# Side-chain swaps in a minibinder against a winged helix-turn-helix regulator

The target was a bacterial winged helix-turn-helix transcriptional regulator.

Target sequence: MSNELEILRSVEEKNTITQRELAKRTGLSLGSVNVLLKRLIHKGFVKIEHINAKTLRYVLTPKGLMEKARLTYKYIVLSYNYISGIEQKIESISEGENGSKEFILFGEKDELYEIITSKLKLMNKSFLFINDIEELKQYNNGEYVIIMWNPDYIENEKENGINAINILSMK

Starting binder sequence: SKPMSVLEKIQEIMFSALLSLLSKLVEKVKEEGDGELREDVKEFAKKFKRFAKKLGDEEALEEAEALYEQL

Backbone model:
Amino acid sequence: MSNELEILRSVEEKNTITQRELAKRTGLSLGSVNVLLKRLIHKGFVKIEHINAKTLRYVLTPKGLMEKARLTYKYIVLSYNYISGIEQKIESISEGENGSKEFILFGEKDELYEIITSKLKLMNKSFLFINDIEELKQYNNGEYVIIMWNPDYIENEKENGINAINILSMK
Amino acid sequence: SKPMSVLEKIQEIMFSALLSLLSKLVEKVKEEGDGELREDVKEFAKKFKRFAKKLGDEEALEEAEALYEQL
Repeated sequence: MSNELEILRSVEEKNTITQRELAKRTGLSLGSVNVLLKRLIHKGFVKIEHINAKTLRYVLTPKGLMEKARLTYKYIVLSYNYISGIEQKIESISEGENGSKEFILFGEKDELYEIITSKLKLMNKSFLFINDIEELKQYNNGEYVIIMWNPDYIENEKENGINAINILSMK
Repeated sequence: SKPMSVLEKIQEIMFSALLSLLSKLVEKVKEEGDGELREDVKEFAKKFKRFAKKLGDEEALEEAEALYEQL
């Protein structure tokens, strides 16, 4: 989620939210939050209202609500297309020349694991899950299709000597 | 009784969230009476309807159309 979207959502949720709280929610420094918030105010997405001499609030304007909607839609559509691409790649692998081999899933049982395994089950494909790299090396012999999805391994799959398909790779 | 794919489950949650957002935008248009906001929300709703139609989600499309007609 972009920092701008998180700020817009936070202001809408709590109009008395402080810049310190926004820094915690975004993981940004207080100075960075200040710069970003000033930018949103300049664009007319957020305005400052003084409740009294000591208290202000950040108010999401109608333009700000529209910008929040635009960003939310973009994020959701990108996420949907990303997941759809993963399912299409699983289908391609399963229907390809290596589809008769046993499938090894290497990684963590996270949300991507759920997407991958659910798709394989719908296609009636069996699989074995492994989360230990030393155990995985025993299957690196050409008799198995090894599938991985950890972003930290995308750039390093060949460096580890494992002949695996990185489901997150565009290739 | 047919099991839903992960993508179908995500689609249901996604359109529910987007319909809620569109409904909130429609309410804001009615409150503000702002012609510029109205046109922006119409364009957003059209985007949504095209996406729902592309995915074959007739229920989401019908709900979005009902909201669009309030604009």

Every structure and outcome here came from computation, not from measurement in a lab.

## Step 1: Leu21Gln and Asp40Phe

Swapping in Leu21Gln on binder helix 1 and Asp40Phe on helix 2 left predicted affinity about the same. Gln21 kept leucine's contacts with the target's Ala69 and Thr72 and added a hydrogen bond to the latter. Phe40 reached beyond target Met66 to Ala69 and Arg70, but binder Lys24 lost its salt bridge to target Glu12. Gains and losses may have cancelled, and the starting design remained the incumbent.

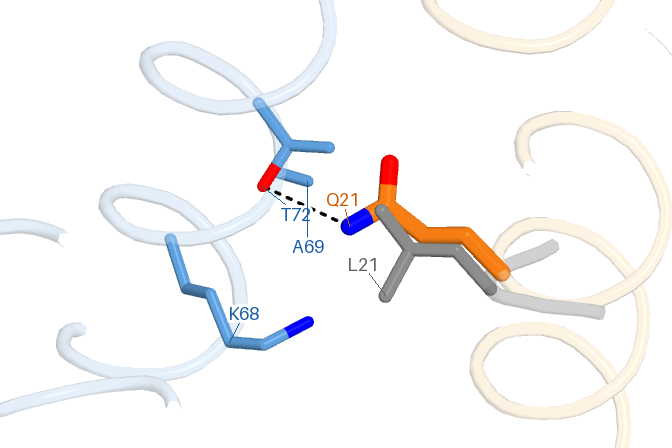
Leu21Gln, with the old side chain gray, the new one orange and target Lys68, Ala69 and Thr72 blue. Here and below, any dashes link polar atoms that lie close in one sampled model; the text follows the consensus of the predictions, so the two can differ.

## Step 2: Leu21Glu, Leu25Glu, Glu32Asp and Phe44Ala

With Leu21Glu, Leu25Glu, Glu32Asp and Phe44Ala, the design was predicted to bind far worse, and it could not be placed reliably. The leucines and phenylalanine had covered the target's Leu65, Met66, Ala69, Thr72 and Tyr73. Adding charges and removing a ring probably suited this largely nonpolar surface poorly, though no single swap could be blamed.

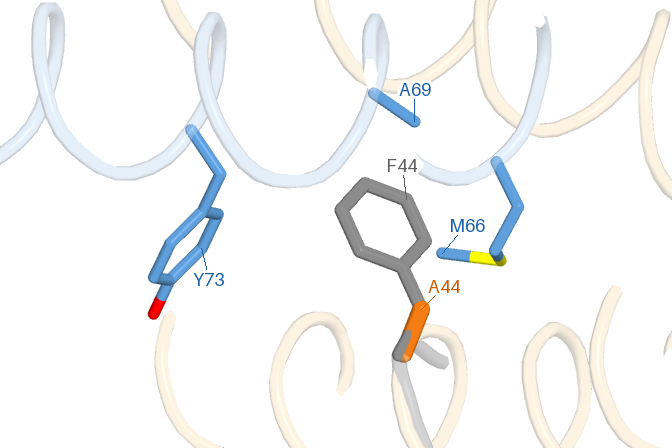
Phe44Ala, overlaid on the earlier pose, with target Met66, Ala69 and Tyr73.

## Step 3: Leu7Ile

The predicted effect of Leu7Ile, early in helix 1, was neutral, so the incumbent stayed. Isoleucine lay against the target's Tyr80, Ile83, Ser84 and Glu87 just as leucine had, consistent with their matching size and hydrophobicity.

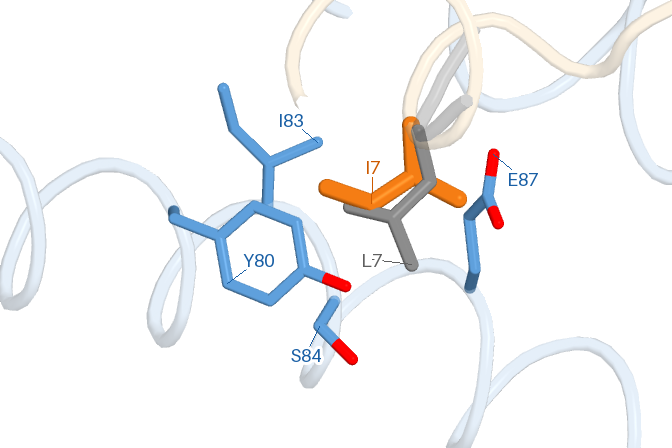
Leu7Ile beside target Tyr80, Ile83, Ser84 and Glu87.

## Step 4: Leu7Ala

Leu7Ala was predicted to strengthen binding and was carried forward. Alanine gave up the target's Tyr80 and Ile83 but still touched Ser84. Target Glu87 now formed hydrogen bonds with binder Ser5 and the backbone of Val6 and Ala7. The smaller side chain may have let the start of the helix, where backbone amides lack partners, approach this carboxylate.

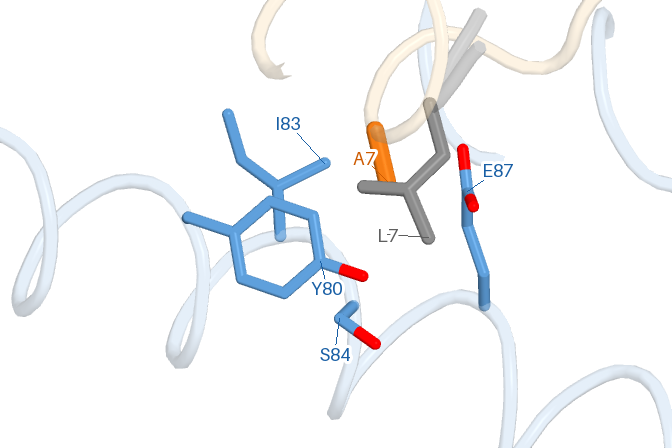
Leu7Ala beside target Tyr80, Ile83, Ser84 and Glu87.

## Step 5: Leu21Gln and Lys47Gln

Leu21Gln and Lys47Gln left the modelled interaction about as strong as the new incumbent's, and neither was kept. Gln21 still met the target's Ala69 and Thr72, adding hydrogen bonds to Lys68 and the Ala69 backbone. On helix 2, Gln47 retained lysine's contact with target Tyr73. The new bonds perhaps only repaid the cost of taking an amide out of water.

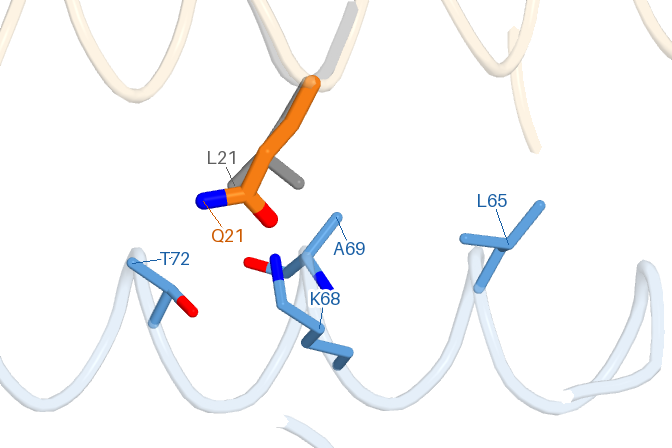
Leu21Gln with target Leu65, Lys68, Ala69 and Thr72.

## Step 6: Lys24Glu, Asp40Phe, Lys47Gln and Leu55Glu

Predicted affinity hardly moved with Lys24Glu, Asp40Phe, Lys47Gln and Leu55Glu, and the incumbent held. Salt bridges from binder Lys24 to target Glu12 and from binder Asp40 to target Arg70 disappeared. In exchange, Phe40 reached target Ala69, and Glu55 hydrogen-bonded to target Tyr80. Either the bridges mattered little or the new contacts offset their loss.

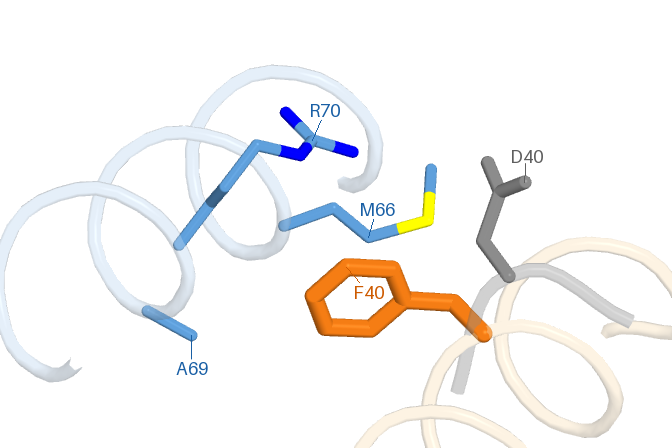
Asp40Phe with target Met66, Ala69 and Arg70.

## Step 7: Ser5Trp, Met14Phe, Leu25Ala and Leu37Met

Together, Ser5Trp, Met14Phe, Leu25Ala and Leu37Met had a strongly negative predicted effect, leaving no trustworthy pose. In the incumbent, Ser5 had bonded to target Glu87, Met14 had rested on target Ile76 and Tyr80, and the two leucines had covered target Pro62, Leu65 and Met66. Crowding by the new rings or a cavity at position 25 could have been responsible.

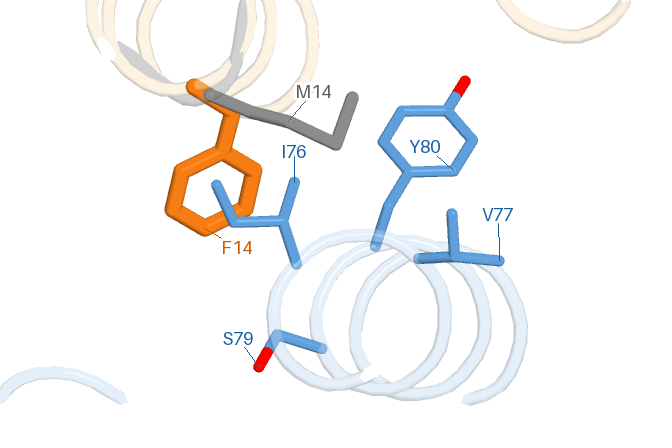
Met14Phe with target Ile76, Val77, Ser79 and Tyr80.

## Step 8: Leu25His

The modelled interaction got much weaker with Leu25His alone. Leucine on helix 1 had nestled against the target's Leu65 and Met66, whereas histidine only grazed them, and binder Glu32 and Leu37 lost touch with target Pro62. A flat, polar ring seemed a poor substitute for an aliphatic side chain on this greasy patch.

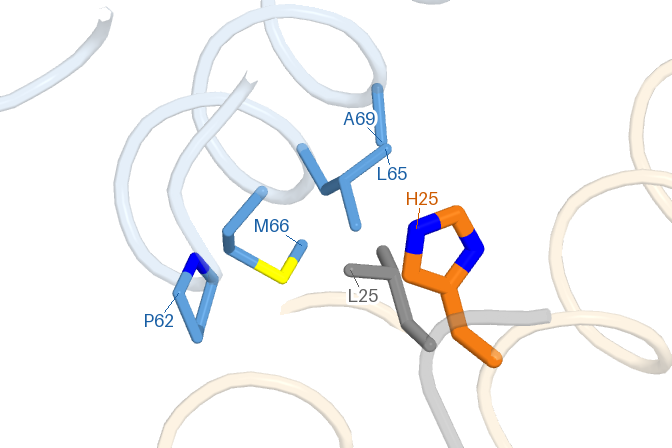
Leu25His with target Pro62, Leu65, Met66 and Ala69.

## Step 9: Ala7Ile, Lys24Leu, Val41Glu and Phe51Tyr

Predicted affinity was far lower with Ala7Ile, Lys24Leu, Val41Glu and Phe51Tyr, and the binder's placement became uncertain. The swaps restored bulk near target Glu87, removed the charge paired with Glu12, put an acid near Met66 and added a hydroxyl to a ring that had met Tyr73, Val77 and Tyr80. Their individual costs could not be separated.

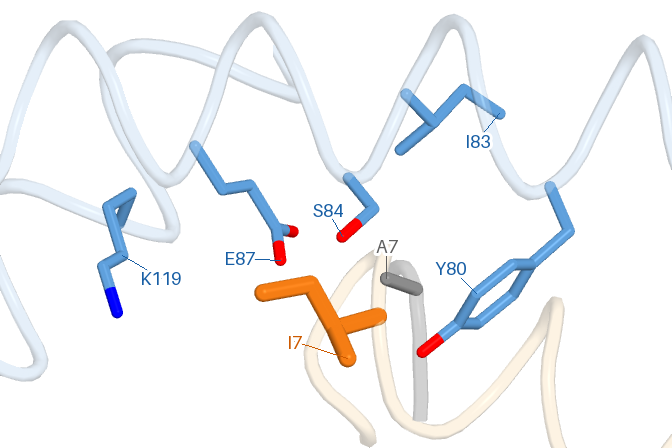
Ala7Ile, overlaid on the earlier pose, with target Tyr80, Ile83, Ser84, Glu87 and Lys119.

## Step 10: Ile10Phe and Phe44Tyr

The design carrying Ile10Phe and Phe44Tyr was predicted to bind better and became the incumbent. On helix 1, isoleucine had touched only the target's Ile83, while phenylalanine also spanned Ile76, Ser79 and Tyr80. On helix 2, Tyr44 kept the same target partners: Met66, Ala69 and Tyr73. Broader nonpolar coverage at position 10 was a plausible explanation, although this step did not isolate it.

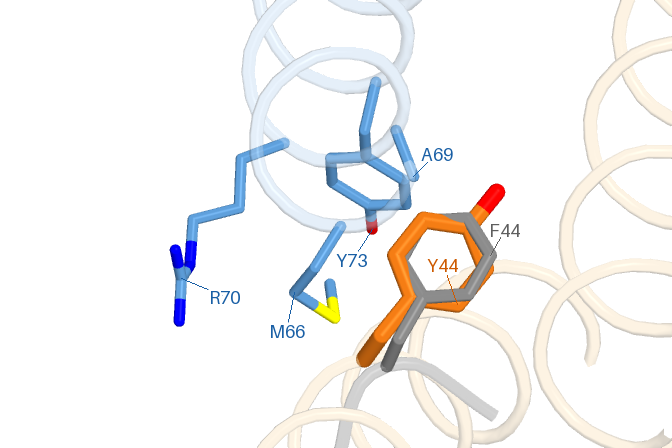
Phe44Tyr with target Met66, Ala69, Arg70 and Tyr73.

## Step 11: Glu32Thr

Glu32Thr made no appreciable difference to predicted binding and was not retained. Glutamate, late in helix 1, had leaned on target Pro62, which the shorter threonine scarcely reached. That contact apparently contributed little.

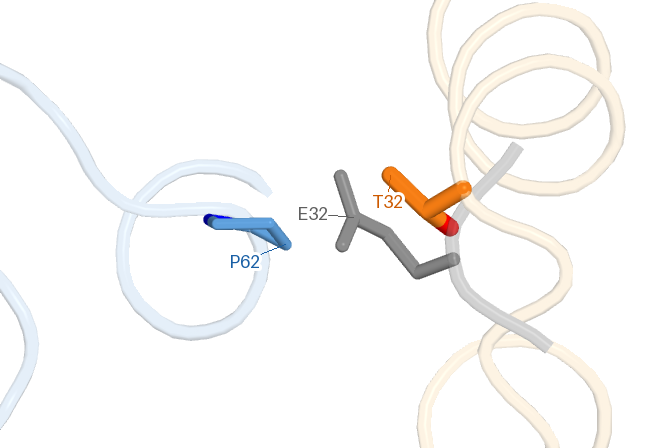
Glu32Thr beside target Pro62.

## Step 12: Leu37Ile and Tyr44Asn

Leu37Ile and Tyr44Asn, both on helix 2, were predicted to weaken binding greatly. Leu37 had sat against the target's Pro62 and Met66, but isoleucine merely brushed Pro62 and Lys63. Asn44 held on to target Met66 while losing Ala69 and Tyr73. Both swaps thinned the hydrophobic packing, so either could have driven the decline.

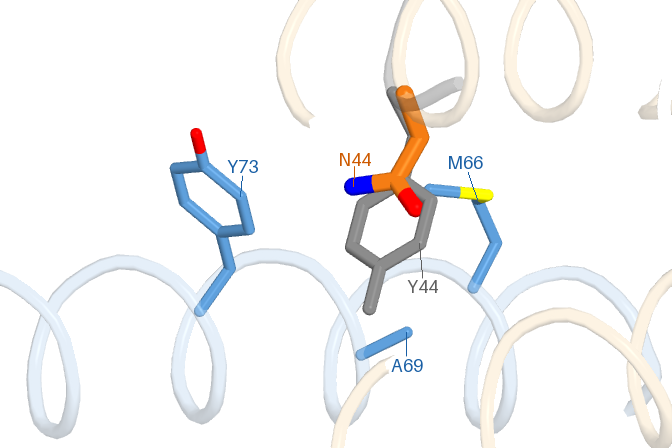
Tyr44Asn with target Met66, Ala69 and Tyr73.

## Step 13: Ala17Ile

With Ala17Ile the modelled interaction got stronger, and the swap joined the incumbent. Alanine, midway along helix 1, had hardly reached target Ile76, whereas isoleucine settled against it. Binder Leu18 also gained contact with that residue, as did binder Phe48 with target Tyr73. The larger branched side chain probably filled a nonpolar gap.

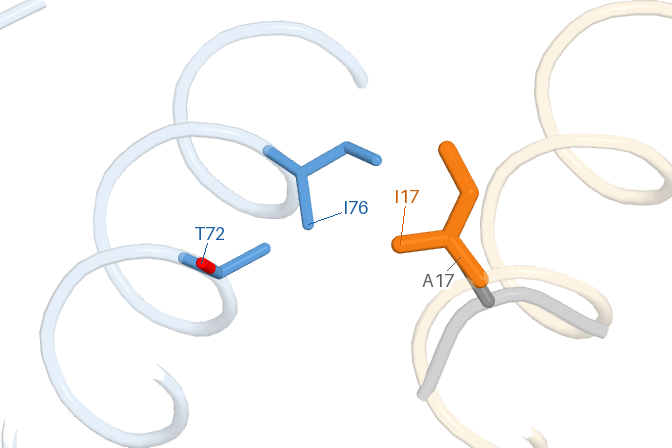
Ala17Ile with target Thr72 and Ile76.

## Step 14: Phe10Trp

Phe10Trp lowered predicted affinity, so phenylalanine stayed. Tryptophan touched the same target residues and added a hydrogen bond to the backbone of Ile76, but the contacts just gained by binder Leu18 and Phe48 vanished. The bulkier ring may have disturbed the fit farther along the interface.

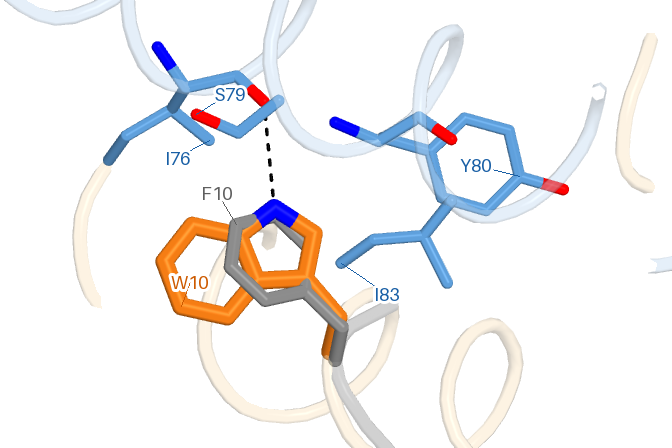
Phe10Trp with target Ile76, Ser79, Tyr80 and Ile83.

## Step 15: Tyr44Phe and Lys46Arg

The combined predicted effect of Tyr44Phe and Lys46Arg was neutral, leaving the incumbent in place. Either ring at position 44 covered the target's Met66, Ala69 and Tyr73, and neither residue at 46 made lasting contact. Although binder Leu37 and Phe48 lost some packing, the tyrosine hydroxyl looked dispensable, which pointed toward Phe10 as the likelier source of the gain in step 10.

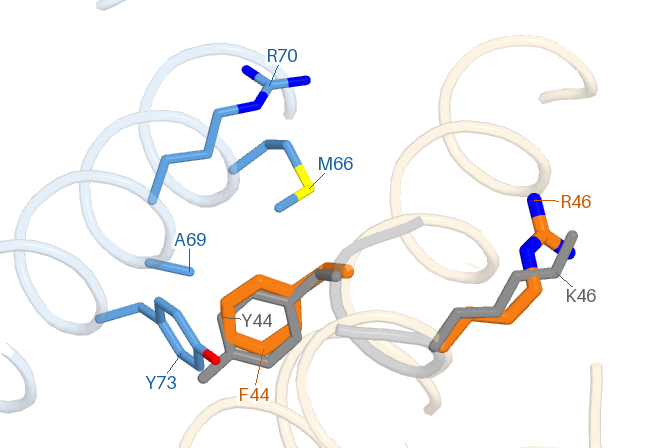
Tyr44Phe and Lys46Arg with target Met66, Ala69, Arg70 and Tyr73.

## Step 16: Met4Phe, Val6Met, Lys28Phe and Phe51Ala

Met4Phe, Val6Met, Lys28Phe and Phe51Ala made the modelled interaction much weaker. Loop position 4 still only skimmed target Leu122, Met6 traded target Ile83 for Ser118, and Phe28 gained packing against target Pro62 and Leu65. On helix 2, Ala51 lost the ring's contacts with target Val77 and Tyr80. That loss of bulk was a reasonable suspect, but the other swaps could have shared the blame.

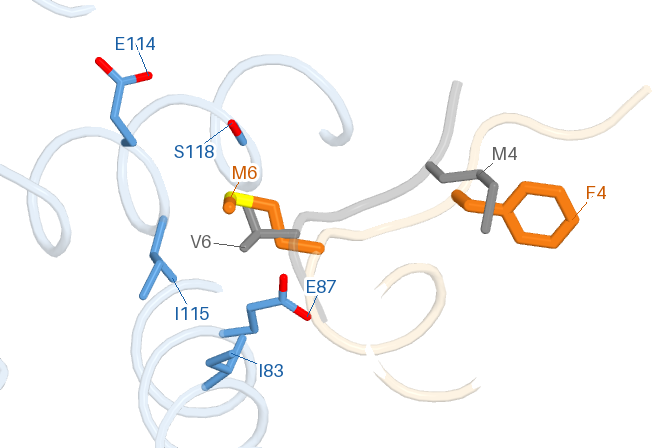
Val6Met and Met4Phe with target Ile83, Glu87, Glu114, Ile115 and Ser118.

## Step 17: Lys28Thr, Tyr44Phe, Phe48Ile and Phe51Leu

The predicted effect of Lys28Thr, Tyr44Phe, Phe48Ile and Phe51Leu was positive, and all were kept. Thr28 rested on target Pro62, where lysine had only grazed Leu65, and Phe44 preserved tyrosine's contacts. Ile48 largely withdrew from target Tyr73, while Leu51 met that ring instead of Val77 and Tyr80. Repacking around Tyr73 may have helped, but the contacts did not clearly explain the gain.

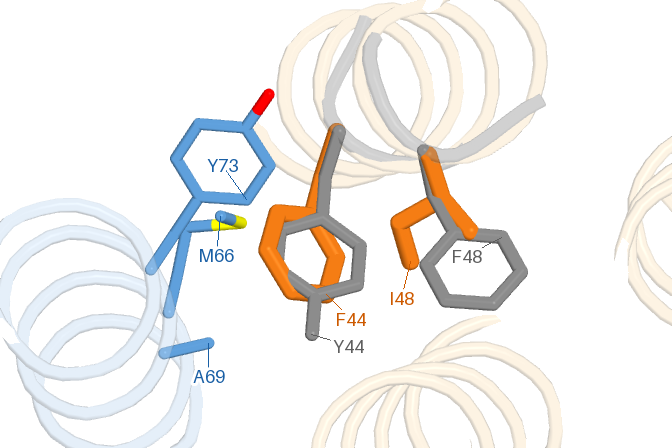
Tyr44Phe and Phe48Ile with target Met66, Ala69 and Tyr73.

## The resulting design

The best design overall came from step 17 and was predicted to bind far better than the start. It carried Leu7Ala, Ile10Phe, Ala17Ile, Lys28Thr, Phe48Ile and Phe51Leu, with position 44 back at phenylalanine.

Final binder sequence: SKPMSVAEKFQEIMFSILLSLLSKLVETVKEEGDGELREDVKEFAKKIKRLAKKLGDEEALEEAEALYEQL

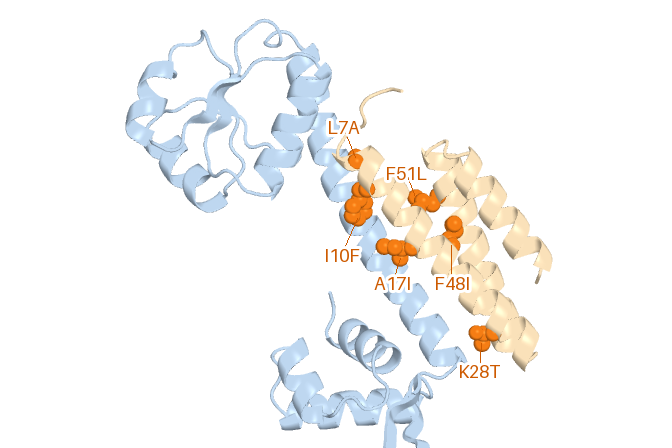
The final complex, with the target pale blue, the binder pale orange and side chains that differ from the start as orange spheres.

## What this target wants from a binder

The predictions favored a well-fitted hydrophobic face along the target's helical surface from Pro62 to Ile83. On binder helix 1, that meant phenylalanine rather than tryptophan at 10, isoleucine rather than alanine at 17 and leucine rather than histidine at 25, with Met14 and Leu18 completing the face. Position 7 did best as a small alanine, with the nearby backbone hydrogen-bonded to target Glu87.

On helix 2, the favored designs had leucine at 37, phenylalanine or tyrosine at 44 and a sizeable nonpolar residue at 51, although this evidence came only from combined swaps. Binder positions 21, 24, 32, 40, 46, 47 and 55 tolerated some replacements without predicted gain.

The predictions argued against polar side chains at binder position 25 and, less directly, against small ones at 44 or 51 or new acids facing the nonpolar patch. Extra side-chain hydrogen bonds did not reliably raise predicted affinity, and matching size and shape to the target appeared to matter more.